The target was an MmcB-related DNA repair protein from Acuticoccus, possibly a single domain of it, with this sequence: MPLLSVFDVAPMVDGRQSPSAIKVRRGAARLLRDLGFAVVPELTLADGRRADLVGIGVDGEVVIVEIKSSLADYRADDKWPSYKRACDRFFFASLPEVGDIFPADEGLIMTDGFDAALVREAVPQRLTATVRRAIHLRVAQTAARRLHELEDPQPQITVAV

Its binding site combined helical surface, strands bearing nonpolar side chains, and loops rich in aspartate. A 63-residue minibinder lay against it with two helices, starting from this sequence: MTPAERKRADLSELIRGYRRVLRKLRRVERAPDGGSPAGRALAAEYRAQLEEYQQAIEAKVSE

Modelled complex:
Amino acid sequence: MPLLSVFDVAPMVDGRQSPSAIKVRRGAARLLRDLGFAVVPELTLADGRRADLVGIGVDGEVVIVEIKSSLADYRADDKWPSYKRACDRFFFASLPEVGDIFPADEGLIMTDGFDAALVREAVPQRLTATVRRAIHLRVAQTAARRLHELEDPQPQITVAV
Amino acid sequence: MTPAERKRADLSELIRGYRRVLRKLRRVERAPDGGSPAGRALAAEYRAQLEEYQQAIEAKVSE
Repeated sequence: MPLLSVFDVAPMVDGRQSPSAIKVRRGAARLLRDLGFAVVPELTLADGRRADLVGIGVDGEVVIVEIKSSLADYRADDKWPSYKRACDRFFFASLPEVGDIFPADEGLIMTDGFDAALVREAVPQRLTATVRRAIHLRVAQTAARRLHELEDPQPQITVAV
Repeated sequence: MTPAERKRADLSELIRGYRRVLRKLRRVERAPDGGSPAGRALAAEYRAQLEEYQQAIEAKVSE
């Protein structure tokens, strides 16, 4: 997601995300914040994949939330297990109308875009100190860069006349 | 209202209730007296309510 707009604090590209996915992201991020996590959307991991939401707890715990806004979205994704190696706890997040189509042993967040709830707790799997440190660094650099871009925006070629 | 529409409405109400209680819990935990015996008792009550909401949501989803 290389383009930024004035209000794109999440790295979502305008018009490229489904309305359902935007709602799920918003609700899940609110829940993570209420649970005490600092949240970074669309974090690029070491293998080049982007995690939908990453939460960092006050004790350094790493949570990844994968957004699934439809059954088709879930069925099309065979790569989500790899995210479990990059976090201490993993959750799917989805809408009530999608239902609980997810594996019974995975964490689940359900949201209508305004409110959210933990439907099922994740089974924790502790990262090694080395992996956790690497993810913390990626979060810190990504968040700092995005904060700077918000505070000191530069013209983008796509908005030039 | 169809059974699916009722299920969705019930889930939305439960999810709203869950978040309301969670925010109350966070307020207690952040308060200067949150670690007092009274603060801990109130937090425990809210945690029990969250568990009840979580169980109700899981049950509704499984219908």

All structures and outcomes described here were predicted by a model, and none was measured in the laboratory. Each variant was compared with the baseline, the best design up to that point, and its substitutions were kept only if it ranked higher.

The first variant, L11F/R23H, ranked about level with the starting design. On the binder's first helix, Phe11 kept leucine's contact with target Pro96 and also reached Met110, while His23 replaced a salt bridge to target Asp34 with a hydrogen bond and packing. The changes may have offset each other, or each may have mattered little.

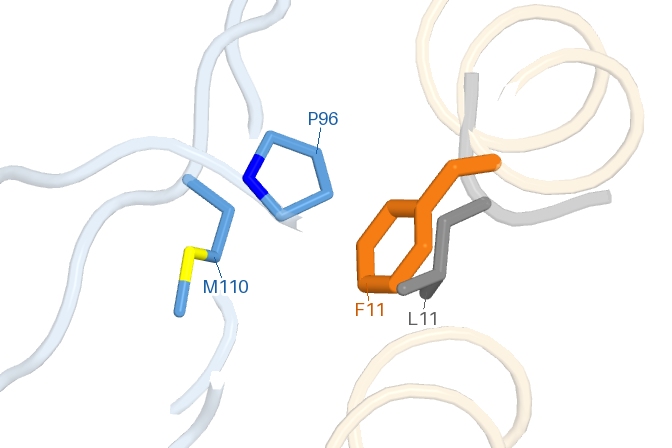
L11F is shown beside target Pro96 and Met110, with the old side chain gray, the new one orange and target residues blue. The close-ups each come from a single predicted structure, whose polar contacts are dashed; a bond that most other predictions lack is treated as absent in the text.

R23K/V61I left the modelled interaction essentially unchanged. Lys23 only grazed target Asp34, so the arginine's salt bridge appeared dispensable. On the second helix, Ile61 rested against target Asp100 and Met110 as valine had, its extra carbon finding no new partner.

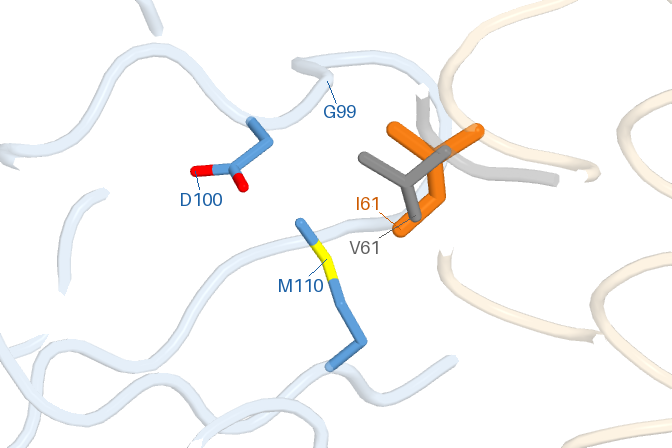
V61I is shown with target Gly99, Asp100 and Met110.

L22E/E58F was predicted to be harmless. Binder Leu22 had packed against target Asp34 and Leu35, whereas glutamate, a poor neighbor for an aspartate, merely brushed Leu35. Phe58 extended its position's contacts from target Val119 to Asp100 and Leu108, which may have compensated.

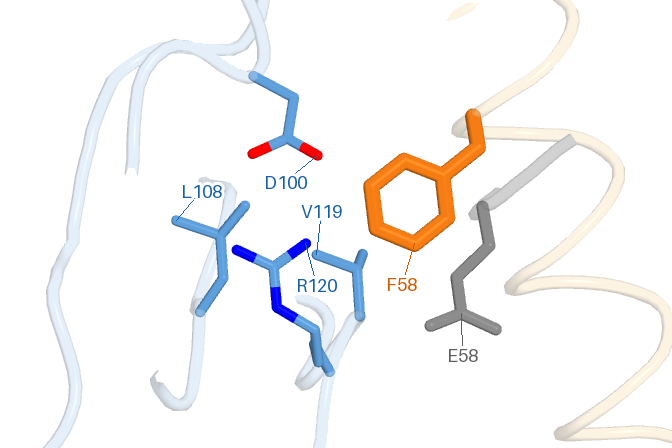
E58F is shown among target Asp100, Leu108, Val119 and Arg120.

R16K made no appreciable difference to the ranking. Lysine lay against Asp115 in a target loop just as arginine had, preserving both the contact and the positive charge.

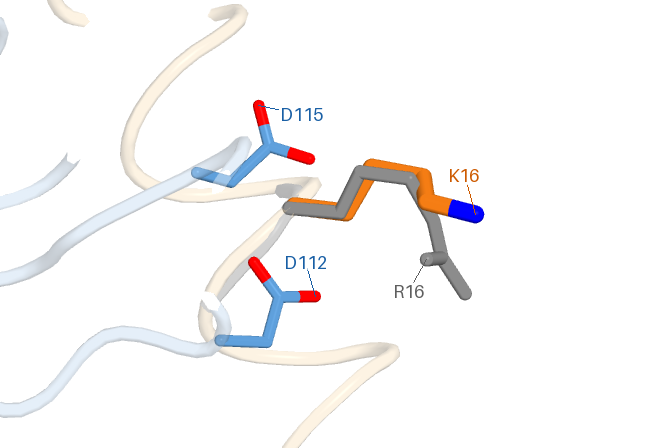
R16K is shown near target Asp112 and Asp115.

E29R/Q54R was predicted to stabilize the complex and became the baseline. Gln54 had simply packed against target Val119; arginine also reached Leu118 and hydrogen-bonded to the Val119 backbone, as its long chain and donor-rich tip allow. Arg29 made glancing contact with target Asp34 and Leu35, where glutamate had made no steady contact. Both substitutions added positive charge facing an acidic site, and their contributions could not be separated.

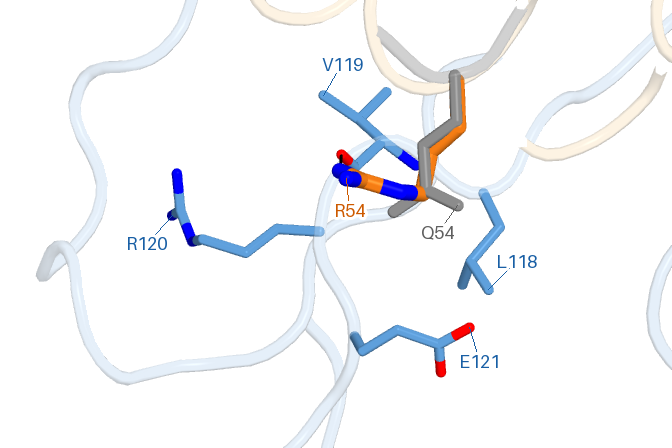
Q54R is shown along target Leu118, Val119, Arg120 and Glu121.

Y18L/R29N was far less likely to bind, by the model, which could no longer place the binder reliably. Tyr18 had covered Ala117 and Leu118 on a target strand, while Arg29 had been peripheral. Loss of the broad aromatic ring was therefore the more plausible cause, though it was never tested alone.

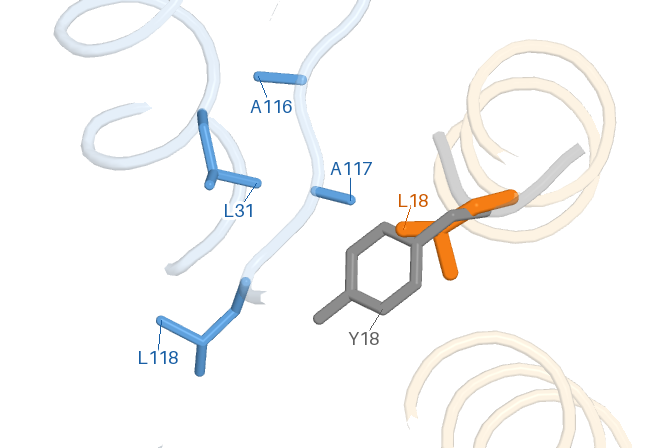
Y18L is shown with target Leu31, Ala116, Ala117 and Leu118.

With L11M/E58D, the ranking held roughly steady. Methionine took over leucine's nonpolar contact with target Pro96. Asp58 stayed on target Val119 but came near the like-charged Asp100, a possible cost that a new hydrogen bond from binder Ser12 to target Asp112 may have balanced.

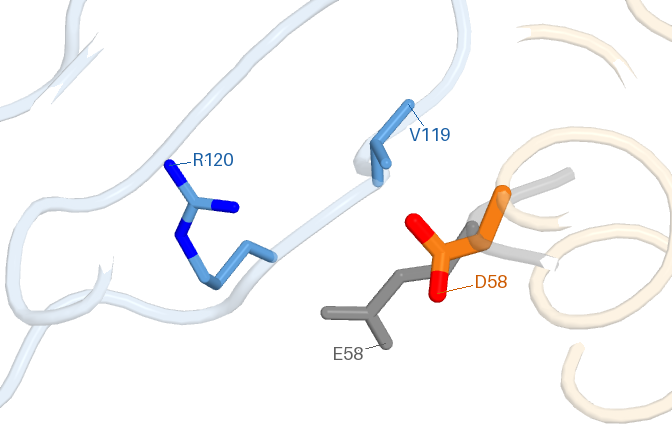
E58D is shown beside target Val119 and Arg120.

R19L/R29Q was predicted to destabilize the complex severely, and the binder adopted a different pose. Arg19 had formed salt bridges with target Asp34 and Asp115 and a hydrogen bond to the Phe114 backbone. Leucine could supply none of these and lay instead against target Thr111, Asp112, Asp115 and Ala116. Gln29 lost only faint contacts, suggesting that the polar links at position 19 had helped hold the binder in register.

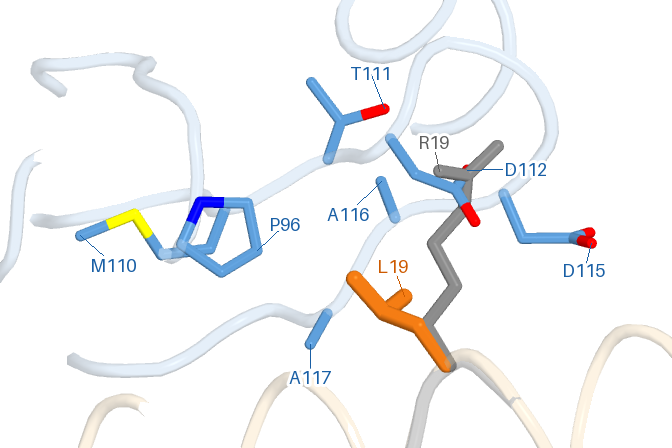
R19L is shown with the old binder laid onto the new pose, near target Thr111, Asp112, Asp115 and Ala116.

The modelled interaction grew stronger with S12I/V61L, and both substitutions were carried forward. Ser12 had lacked a steady partner in the baseline, whereas isoleucine packed against target Asp112. Leu61 retained valine's contacts with target Asp100 and Met110 and added Gly99. Binder Arg8 also gained a salt bridge to target Glu97, though it approached the target's Lys23. The larger aliphatic side chains probably fitted the loops more closely, but neither could be credited alone.

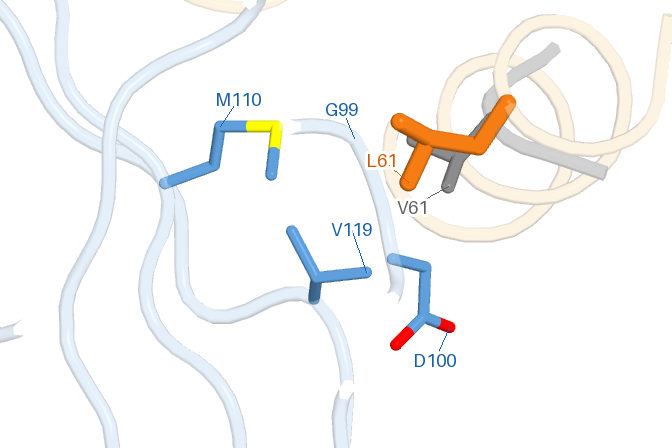
V61L is shown among target Gly99, Asp100, Met110 and Val119.

R8K/R16P ranked far below this new baseline. Lys8 scarcely reached target Glu97 and Pro16 merely packed against target Asp115, so both arginines' salt bridges were gone. Proline also lacks the amide hydrogen needed within a helix. Local distortion could explain why binder Ile12 lost contact with target Asp112, and binder Ile15 with target Ala117.

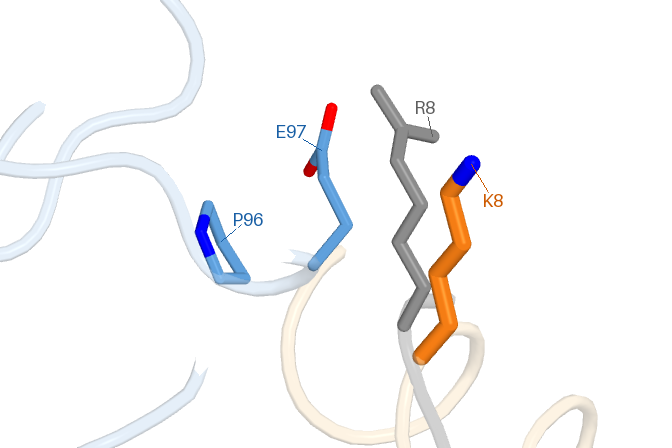
R8K is shown beside target Pro96 and Glu97.

I12K/R16K was predicted to be harmful. Despite its complementary charge, Lys12 hardly touched target Asp112, against which isoleucine had packed. Lys16 remained on target Asp115 without the salt bridge that arginine made in this baseline. Since R16K alone had been neutral earlier, lost packing at position 12 seemed the likelier explanation, although the background had since changed.

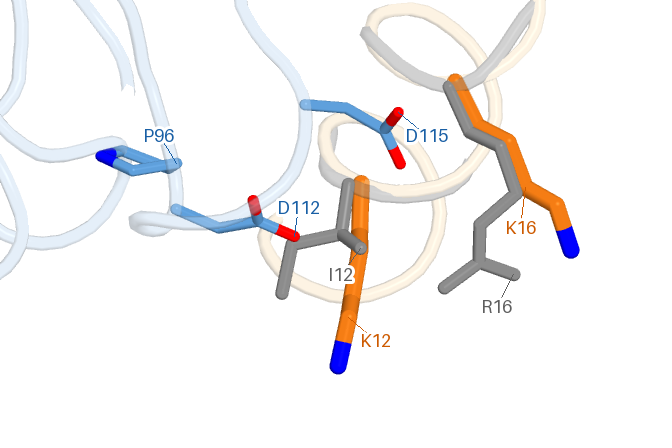
R16K and I12K are shown with target Pro96, Asp112 and Asp115.

R8N/L61F weakened the modelled interaction. Neutral Asn8 still touched target Glu97 but could not form a salt bridge, while Phe61 kept leucine's partners and added target Leu108. Either the missing charge pair or an awkward fit of the ring could have outweighed that added contact.

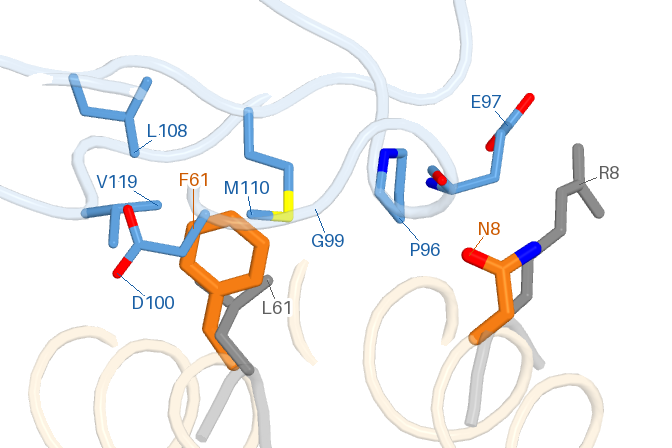
L61F and R8N are shown with target Glu97, Gly99, Asp100, Leu108 and Met110.

R19H made the design more likely to bind, by the model, and joined the baseline. Arginine had bridged target Asp34 and Asp115 at the price of lying near the target's Arg30. The compact, largely neutral histidine packed against target Arg30, Leu31 and Asp115 and hydrogen-bonded to Asp34 and the Ala116 backbone. It apparently kept a polar anchor while relieving the repulsion. Meanwhile, binder Arg23 took over from Arg16 in forming a salt bridge with target Asp115.

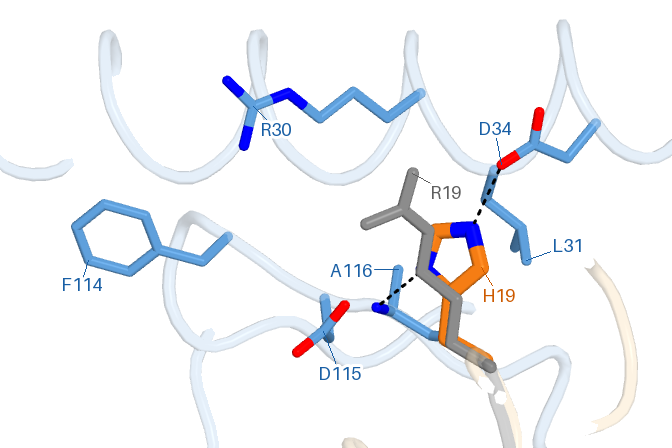
R19H is shown among target Arg30, Leu31, Asp34, Phe114, Asp115 and Ala116.

For I15F/R16A, the prediction was a much less stable complex. Ile15 had sat centrally against target Met110, Asp115, Ala116 and Ala117. Phenylalanine lost Ala116 and spread toward Pro96 and Thr111, while binder Leu61 came away from target Gly99. Position 16 made only marginal contact before and after, so the ring may have been too bulky for this close-fitting spot.

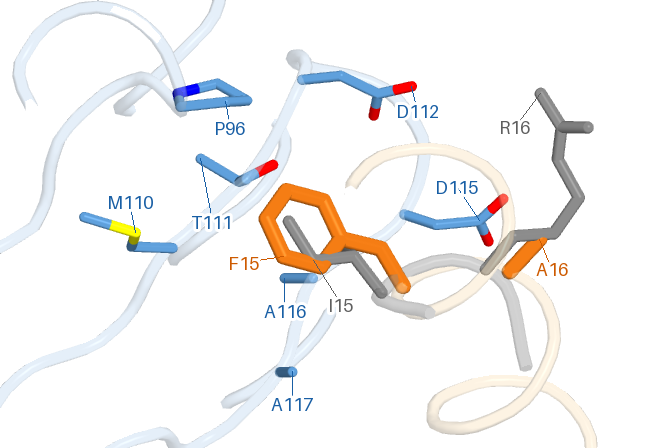
I15F and R16A are shown with target Pro96, Met110, Thr111, Asp115, Ala116 and Ala117.

R16Y ranked alongside the baseline. Arginine by now only skimmed target Asp112 and Asp115, and tyrosine likewise skimmed Asp115, consistent with a side chain that contributed little.

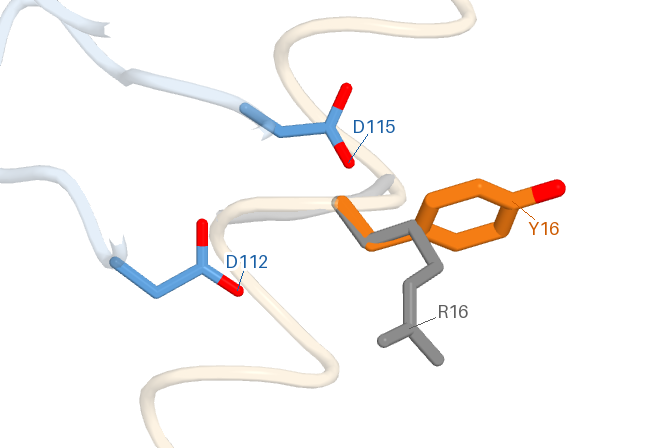
R16Y is shown near target Asp112 and Asp115.

E58K was predicted to be neutral. Lysine packed against target Val119, where glutamate had lightly touched Val119 and Arg120. Binder Arg54 moved its hydrogen bond from the backbone of target Val119 to that of Leu118 and gained a salt bridge with Glu121. The contacts did not explain why these additions brought no benefit.

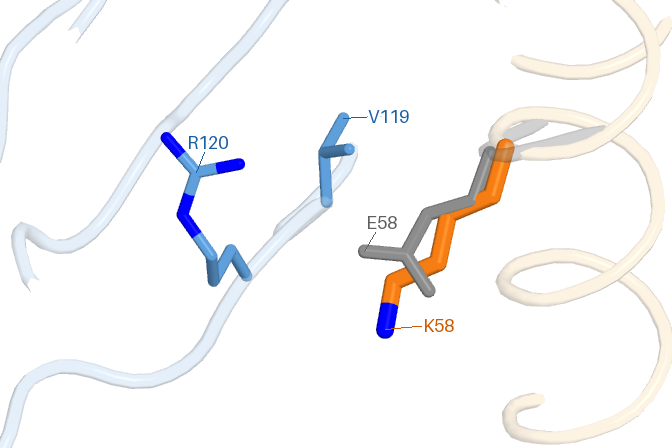
E58K is shown beside target Val119 and Arg120.

I15W/H19Y ranked far lower, and no trustworthy arrangement of the complex emerged. Both substitutions enlarged central side chains, a helical turn apart, that had fitted around target Asp115 and Ala116. Crowding and loss of histidine's hydrogen bonds were reasonable suspects, but there were no reliable new contacts to examine.

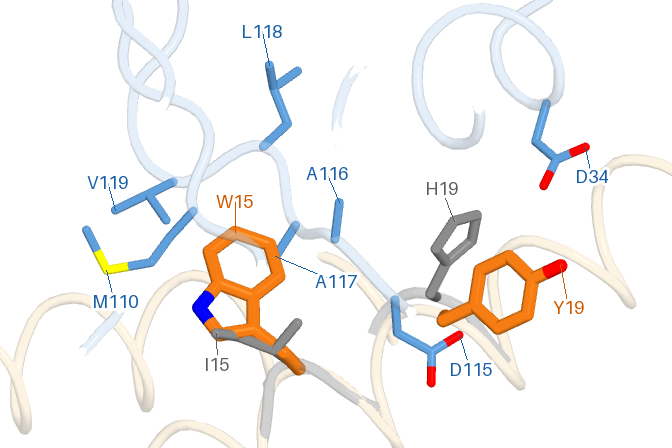
H19Y and I15W are shown with the variant laid onto the earlier design's pose, near target Asp34, Met110, Asp115, Ala116 and Ala117.

I57M left the design about as likely to bind, by the model. Methionine preserved isoleucine's contact with target Val119 and also reached Ala117, suggesting that either nonpolar side chain covered this strand adequately.

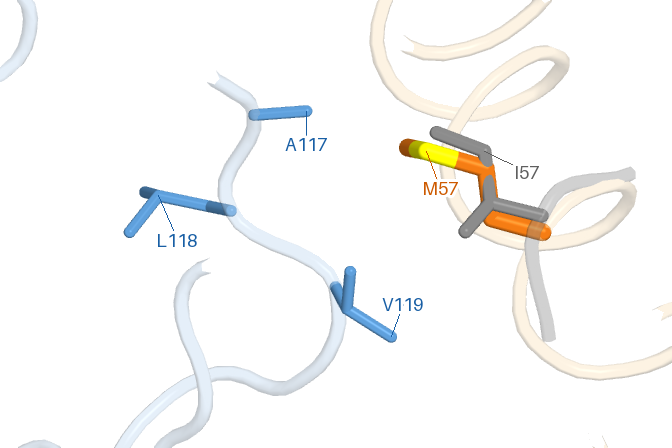
I57M is shown along target Ala117, Leu118 and Val119.

The best design overall carried S12I/R19H/E29R/Q54R/V61L. It ranked far above the start, had a confidently predicted interface, and read: MTPAERKRADLIELIRGYHRVLRKLRRVRRAPDGGSPAGRALAAEYRAQLEEYRQAIEAKLSE

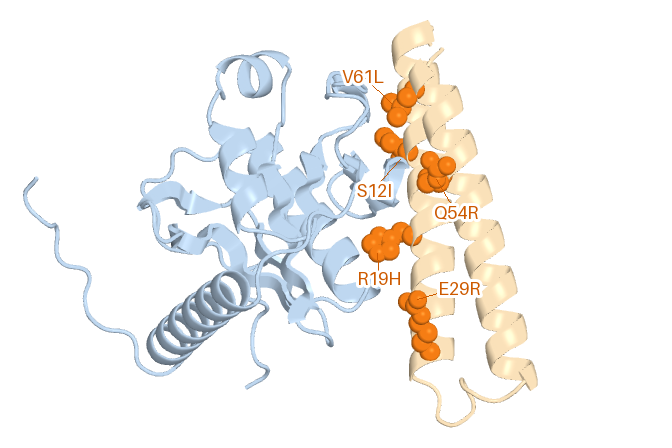
The whole final complex is shown with the target pale blue, the binder pale orange and the side chains that differ from the start as orange spheres.

For this target, the predictions favored a closely fitted center on the binder's first helix: medium-sized, aliphatic Ile15 against target Met110 and Ala116, aromatic Tyr18 over target Ala117 and Leu118, and compact, hydrogen-bonding His19 beside target Arg30 and Asp34. Around that center they favored aliphatic Ile12 and Leu61 against the target's loops, and arginines at binder positions 8 and 54 to reach target Glu97 and the Val119 backbone. Apart from His19, these preferences were inferred from paired substitutions. Binder positions 11, 16, 22, 23, 57 and 58 allowed some latitude. The changes to avoid, judging by the lowest-ranked variants, were large rings at 15, leucine at 18, leucine or tyrosine at 19, and proline within the first helix.